The target was the mycobacterial regulatory protein RecX: MTSFPHPSTSESGPDPDSEPNREEQAHAYCLRLLTARARTRAELSGKLTQRGYDEPVVARVLDRLVEVGLVDDEDFAEQWVRSRHLYAGKGKRALAAELRRKGVDDEVISSSLADIDAGAERDRAERLVRDRLRREKLDDEPGSDLKVKRRMAGMLARRGYSQSMALDVVTVELAGERERRRV

The starting design was a 91-residue minibinder: EPGELQPAELQYHPDSGKLQVFGELDGKSYFGRLEDVPPDDFLTPAPPAPDDPDSPDKRYKARFLVLPDGRVEVPPSDVLRRPLVFTIILI

The predicted pose of the binder on its target:
Amino acid sequence: MTSFPHPSTSESGPDPDSEPNREEQAHAYCLRLLTARARTRAELSGKLTQRGYDEPVVARVLDRLVEVGLVDDEDFAEQWVRSRHLYAGKGKRALAAELRRKGVDDEVISSSLADIDAGAERDRAERLVRDRLRREKLDDEPGSDLKVKRRMAGMLARRGYSQSMALDVVTVELAGERERRRV
Amino acid sequence: EPGELQPAELQYHPDSGKLQVFGELDGKSYFGRLEDVPPDDFLTPAPPAPDDPDSPDKRYKARFLVLPDGRVEVPPSDVLRRPLVFTIILI
Repeated sequence: MTSFPHPSTSESGPDPDSEPNREEQAHAYCLRLLTARARTRAELSGKLTQRGYDEPVVARVLDRLVEVGLVDDEDFAEQWVRSRHLYAGKGKRALAAELRRKGVDDEVISSSLADIDAGAERDRAERLVRDRLRREKLDDEPGSDLKVKRRMAGMLARRGYSQSMALDVVTVELAGERERRRV
Repeated sequence: EPGELQPAELQYHPDSGKLQVFGELDGKSYFGRLEDVPPDDFLTPAPPAPDDPDSPDKRYKARFLVLPDGRVEVPPSDVLRRPLVFTIILI
């Protein structure tokens, strides 16, 4: 029997606990980021990669955060849509672009926007235009209505409303505002 | 120490009422979550998130105690109108 003692053995694969300091540091970093606001998986992945963490560490950290519910792209998108639609007056196209910049998958984006029906989106656009028109100076010069319509439609376009909805809403609301002022 | 107030952070989404607490117990991070917390529970405004002013989330500094059953209580303060109790998850 010929066996020699070896000063060390590393025949077993890498112990998952051999780098507990790296993974714990990555978790702590993610939690500091999450304290300030909700974040997507893609946002945190980018932050960890930028900080130099290896892909296996990044995956384990993010999978744990998803498992416990601290990272949830569906919830992120739902909360984002609710707030940005209600308070910033964003239409579906702008909301989709914002969520893509956050790295949310297109399937999740589509799901989060499905609850905004066309009637609700139009009502929001009408309210935005109505509020702006009440402060607008309107005169009877030729071409004045076209200038106002162009300005209001541009405002709606920048908020992500379709061109056809914007034009229709602005036309209806301007006519209504002129009627209200004649009394 | 039981009954000792320790630092925590609250992350609040006003439109849905989702509220999360973050803190540390015995060197381990934890979080807890409540749903449907009304905005009237918060007595002061919070600044926007510094890295994303478009984010709807609000952050508040808070303190917590550990209850005998292991839940976390955030007591009333100049920020929070009533006590809130969280079941927590250690990370």

The site was largely helical. The binder's strands lay against RecX Leu34, Thr35, Val68 and Leu70, while its acidic loop around Asp51 to Asp57 faced RecX Arg37, Arg39, Trp80 and Arg84. Binder residues 13 to 16 met the target helix carrying Gln79 and Ser83. All structures and binding outcomes here were computed, not measured. Each candidate was compared with the template, the best design up to that point.

With P56L in place, the binder was predicted to fall far short of the template. Leucine touched RecX Trp80 and Ser83 just as proline had, so the local contacts did not explain the drop. Proline's rigid backbone may have helped shape the acidic loop.

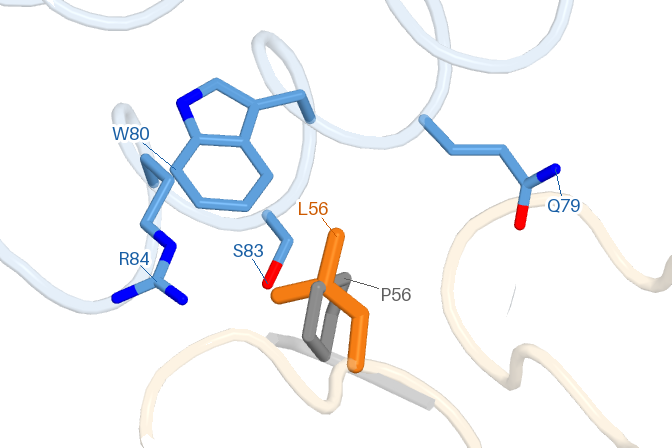
P56L near RecX Gln79, Trp80, Ser83 and Arg84, with the old side chain gray, the new one orange and target residues blue. Dashes in these pictures mark polar contacts in a single prediction; a bond that most other predictions lack is treated as absent in the text.

For E9T, binding was expected to stay level. Threonine suits a strand and rested on RecX Thr35 as glutamate had, suggesting that this first-strand position did not need a charge.

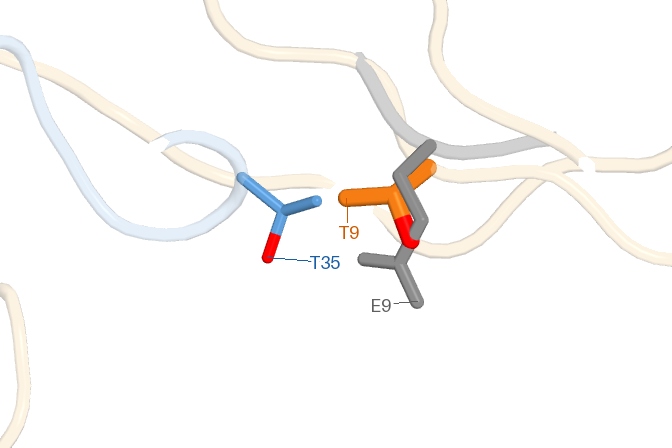
E9T beside RecX Thr35.

Q11V/K58R/I91V likely made the binder neither tighter nor looser. On the first strand, Gln11 had hydrogen-bonded to the backbone of RecX Leu34 and Arg37, whereas valine leaned on RecX Thr35. Binder position 58 made no lasting contact either way, and the terminal valine met RecX His27 and Leu31 as isoleucine had.

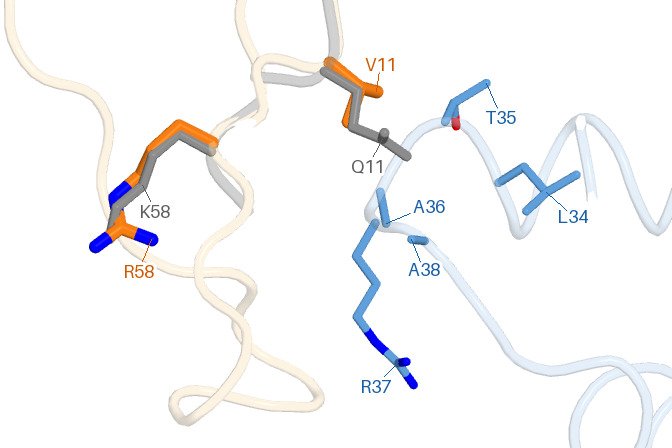
Q11V/K58R with RecX Leu34 through Ala38.

Carrying D57F/R59S/I91V, the binder matched the template in the predictions. Its loop residue Asp57 had touched RecX Arg37 and hydrogen-bonded to the Ala38 backbone, while phenylalanine lay against the target's Ala38, Phe76 and Gln79. Serine at 59 only grazed RecX Thr35 and Ala36, where arginine had packed, and binder Val91 met RecX Leu31 and Val68. Gains and losses may have cancelled.

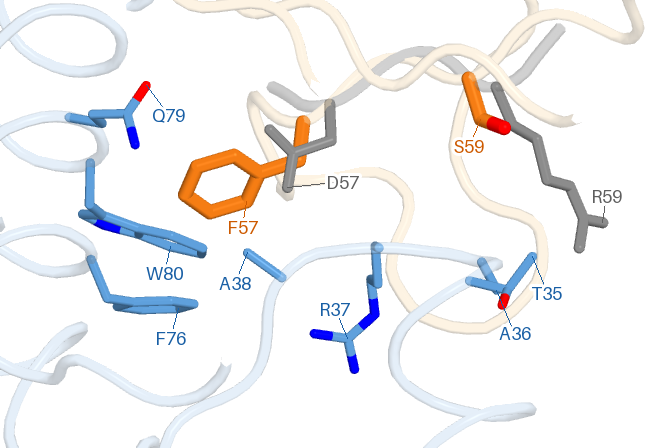
D57F/R59S with RecX Thr35 through Ala38, Phe76 and Gln79.

With Q11V alone, predicted binding was about unchanged. The binder again exchanged backbone hydrogen bonds for packing against RecX Thr35, so a small, strand-favoring side chain seemed an adequate replacement.

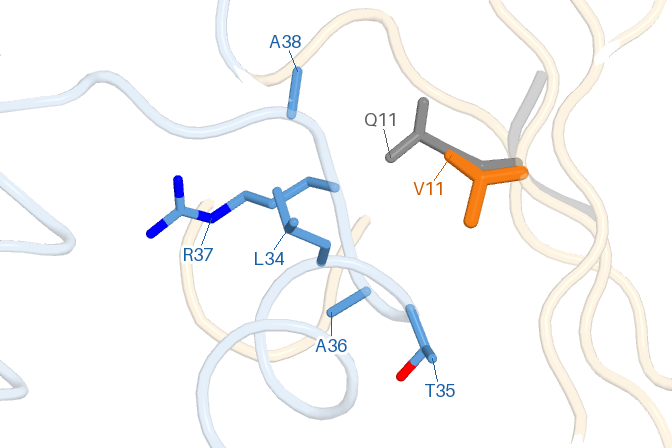
Q11V beside RecX Leu34 through Ala38.

Q11V/H13N/D78E likely left affinity where it was. Binder His13 had packed against and hydrogen-bonded to RecX Gln79, and asparagine bonded to both Gln79 and Ser83. Valine again sat on RecX Thr35, and binder position 78 stayed out of the interface. The starting design remained the template.

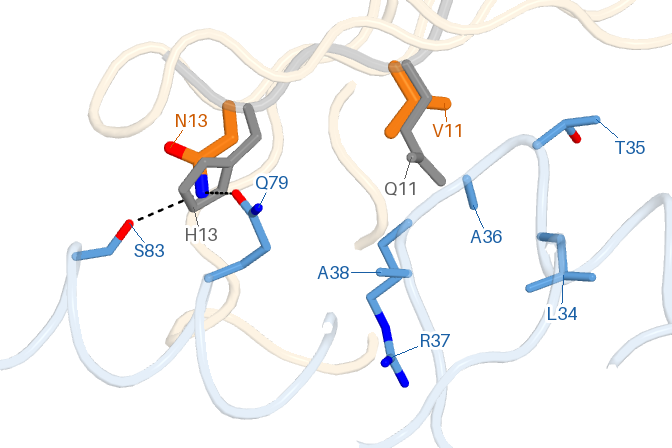
Q11V/H13N with RecX Leu34 through Ala38, Gln79 and Ser83.

With E9T/Q11V/D57F, the binder was predicted to outperform the template, and this candidate replaced it. Binder Thr9 and Val11 both rested on RecX Thr35, the valine also reaching Arg37, while Phe57 fitted against the target's Arg37, Ala38, Phe76 and Gln79. The ring plausibly buried more surface than aspartate could. Yet E9T and Q11V had each been neutral alone, and D57F neutral in other company, so the gain could be assigned only to the combination.

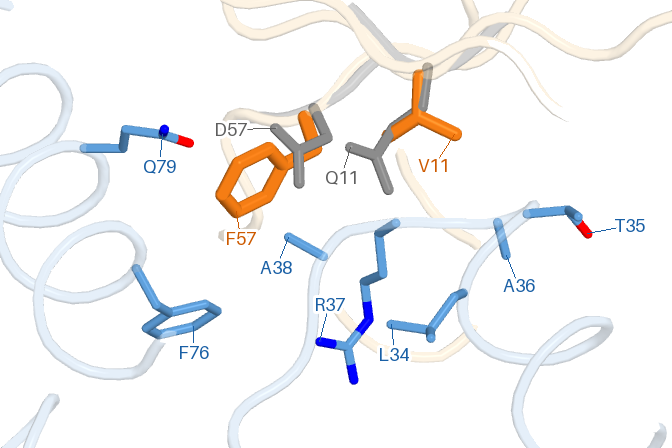
Q11V/D57F with RecX Leu34 through Ala38, Phe76 and Gln79.

Once D51W was introduced, binding was expected to decrease sharply. In the binder's loop, Asp51 had formed salt bridges with RecX Arg37 and Arg39. Tryptophan lay against RecX Ala36 and Arg37 but offered no countercharge, and binder His13 also lost its bond to RecX Ser83. Bulk was apparently a poor exchange for charge pairing.

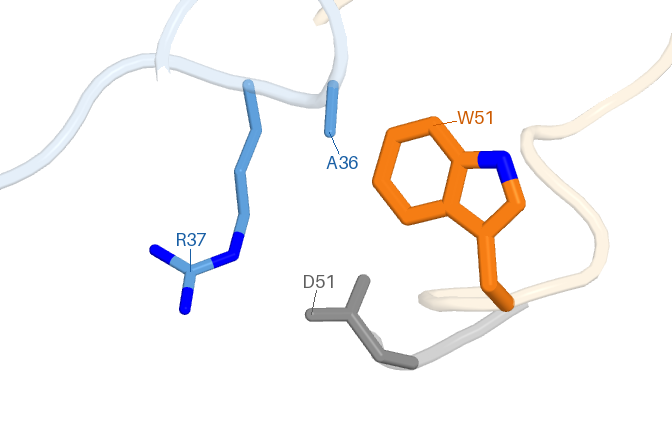
D51W near RecX Ala36 and Arg37, with the old binder superposed on the new pose.

V11K/D15K/F57W likely made a far looser binder. The complex could not be modelled reliably, leaving no new contacts to interpret. In the template, loop residue Asp15 had hydrogen-bonded to RecX Ser83 and Tyr87 beside Arg82, and binder Val11 had touched RecX Arg37. Lysines near those arginines may have been repelled, or tryptophan may have crowded the space at 57, but the effects could not be separated.

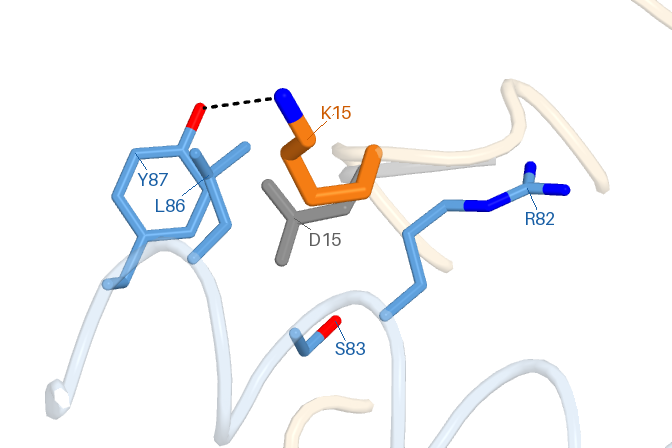
D15K with RecX Arg82, Ser83, Leu86 and Tyr87.

With H13N in place, the binder edged ahead in predicted binding and became the template. Histidine had bonded to the backbone of RecX Gln79 and to Ser83. The shorter asparagine bridged the side chains of both, and binder Ser16 and Lys18 gained contacts with Gln79. A compact amide may have fitted this helix better, though the benefit was slight and had not appeared in Q11V/H13N/D78E.

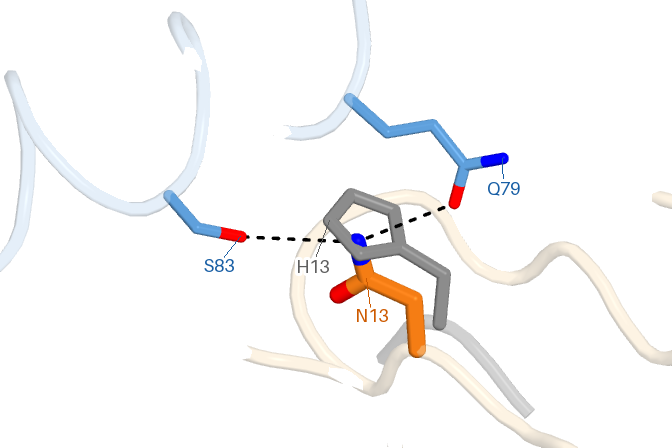
H13N beside RecX Gln79 and Ser83.

For S16V, binding was expected to hold steady, and the template was kept. This loop position gave up its hydrogen bond to RecX Gln79 and packed against both Gln79 and Arg82, apparently an even trade.

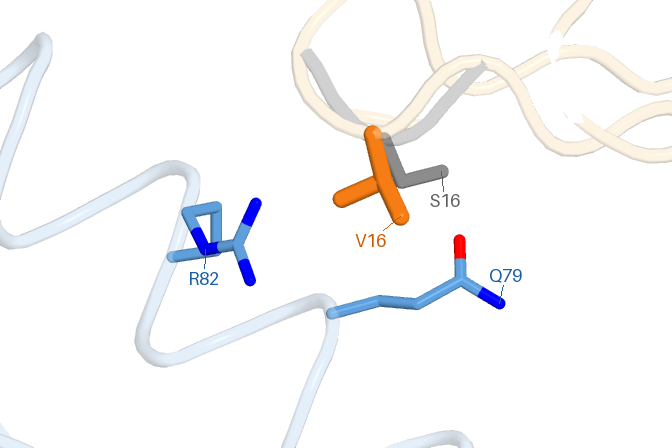
S16V beside RecX Gln79 and Arg82.

F31V likely loosened binding. On the binder's third strand, Phe31 had covered RecX Val68 and Leu70. Valine kept Leu70 and touched Leu31 but lost Val68, and binder Asn13 and Asp15 lost their hydrogen bonds to RecX Ser83. The larger ring probably filled this hydrophobic patch and helped seat the rest of the interface.

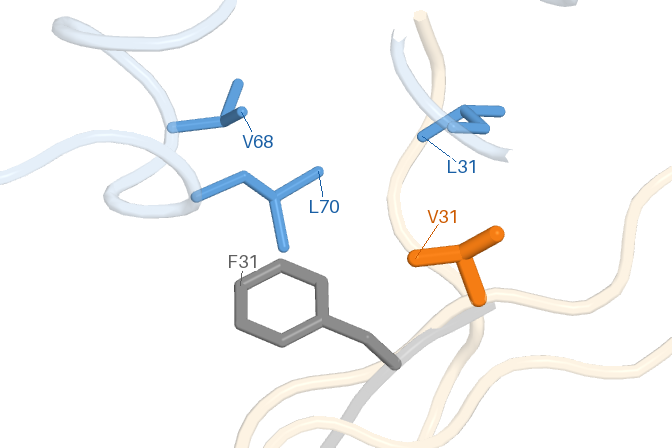
F31V with RecX Leu31, Val68 and Leu70.

With S16V/R59A/L90E, the binder was predicted to do slightly better than the template, and all three substitutions were carried forward. Binder Val16 again met RecX Gln79 and Arg82. On the fourth strand, alanine sat against RecX Ala36, which Arg59 had only brushed in this template, while binder Glu90 just reached RecX Val68. Since S16V alone had been neutral, its partners probably contributed, perhaps by making the binder more negative against an arginine-rich site.

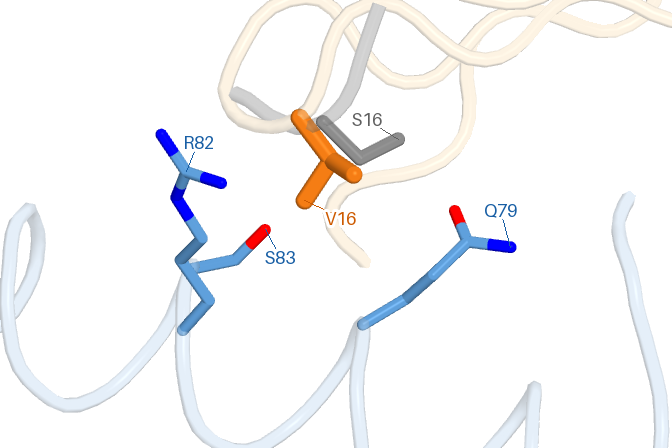
S16V with RecX Gln79, Arg82 and Ser83.

Once F22M/D51K/S55M was introduced, binding was expected to decrease. On the second strand, Met22 kept phenylalanine's contacts with RecX Leu34, Thr35 and Leu70 and added Leu31. Binder Met55 reached RecX Phe76, Gln79, Trp80 and Ser83, whereas serine had made little contact. Lysine at 51, however, lost the salt bridges to RecX Arg37 and Arg39. That loss plausibly outweighed the added packing, in keeping with D51W, although neither methionine was tested alone.

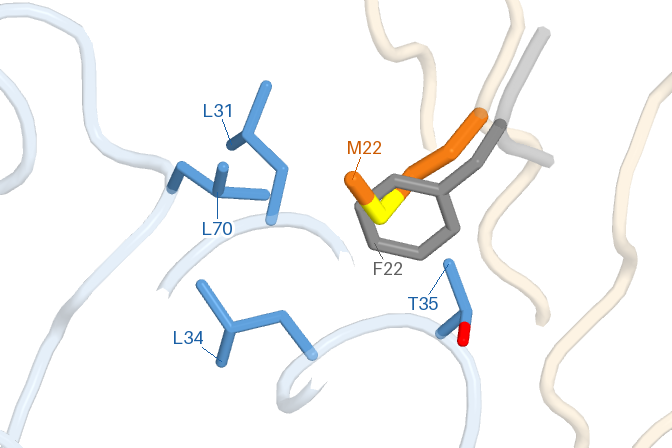
F22M with RecX Leu31, Leu34, Thr35 and Leu70.

The best design overall carried E9T/Q11V/H13N/S16V/D57F/R59A/L90E, had a confidently modelled interface and was predicted to bind far better than the start: EPGELQPATLVYNPDVGKLQVFGELDGKSYFGRLEDVPPDDFLTPAPPAPDDPDSPFKAYKARFLVLPDGRVEVPPSDVLRRPLVFTIIEI

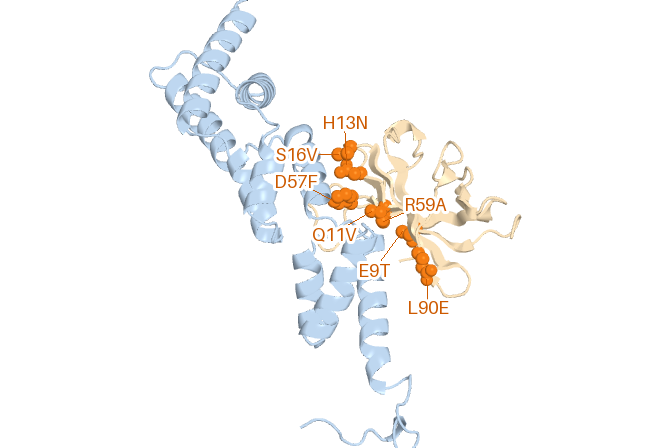
The final complex, with RecX pale blue, the binder pale orange and side chains that differ from the start as orange spheres.

Taken together, the predictions favored a binder that answered RecX's basic residues with acidic ones and covered its hydrophobic patches with aromatic rings. Binder Asp51, paired with RecX Arg37 and Arg39, had the clearest support among the charges, while Asp52 and Asp54 made untested salt bridges to RecX Lys102 and Arg84. The packing came from binder Phe31 on RecX Val68 and Leu70, binder Phe22 beside it, and Pro56 on RecX Trp80. Binder Phe57 against RecX Phe76 was favored together with small, branched residues at 9 and 11. A compact hydrogen-bonding residue at 13 suited RecX Gln79 and Ser83, with binder Asp15 alongside, while position 16 accepted serine or valine and 59 could be small. The changes to avoid, by these predictions, were removing the acid at 51, replacing the proline at 56, shrinking the ring at 31 and, less certainly, placing lysines next to the target's arginines.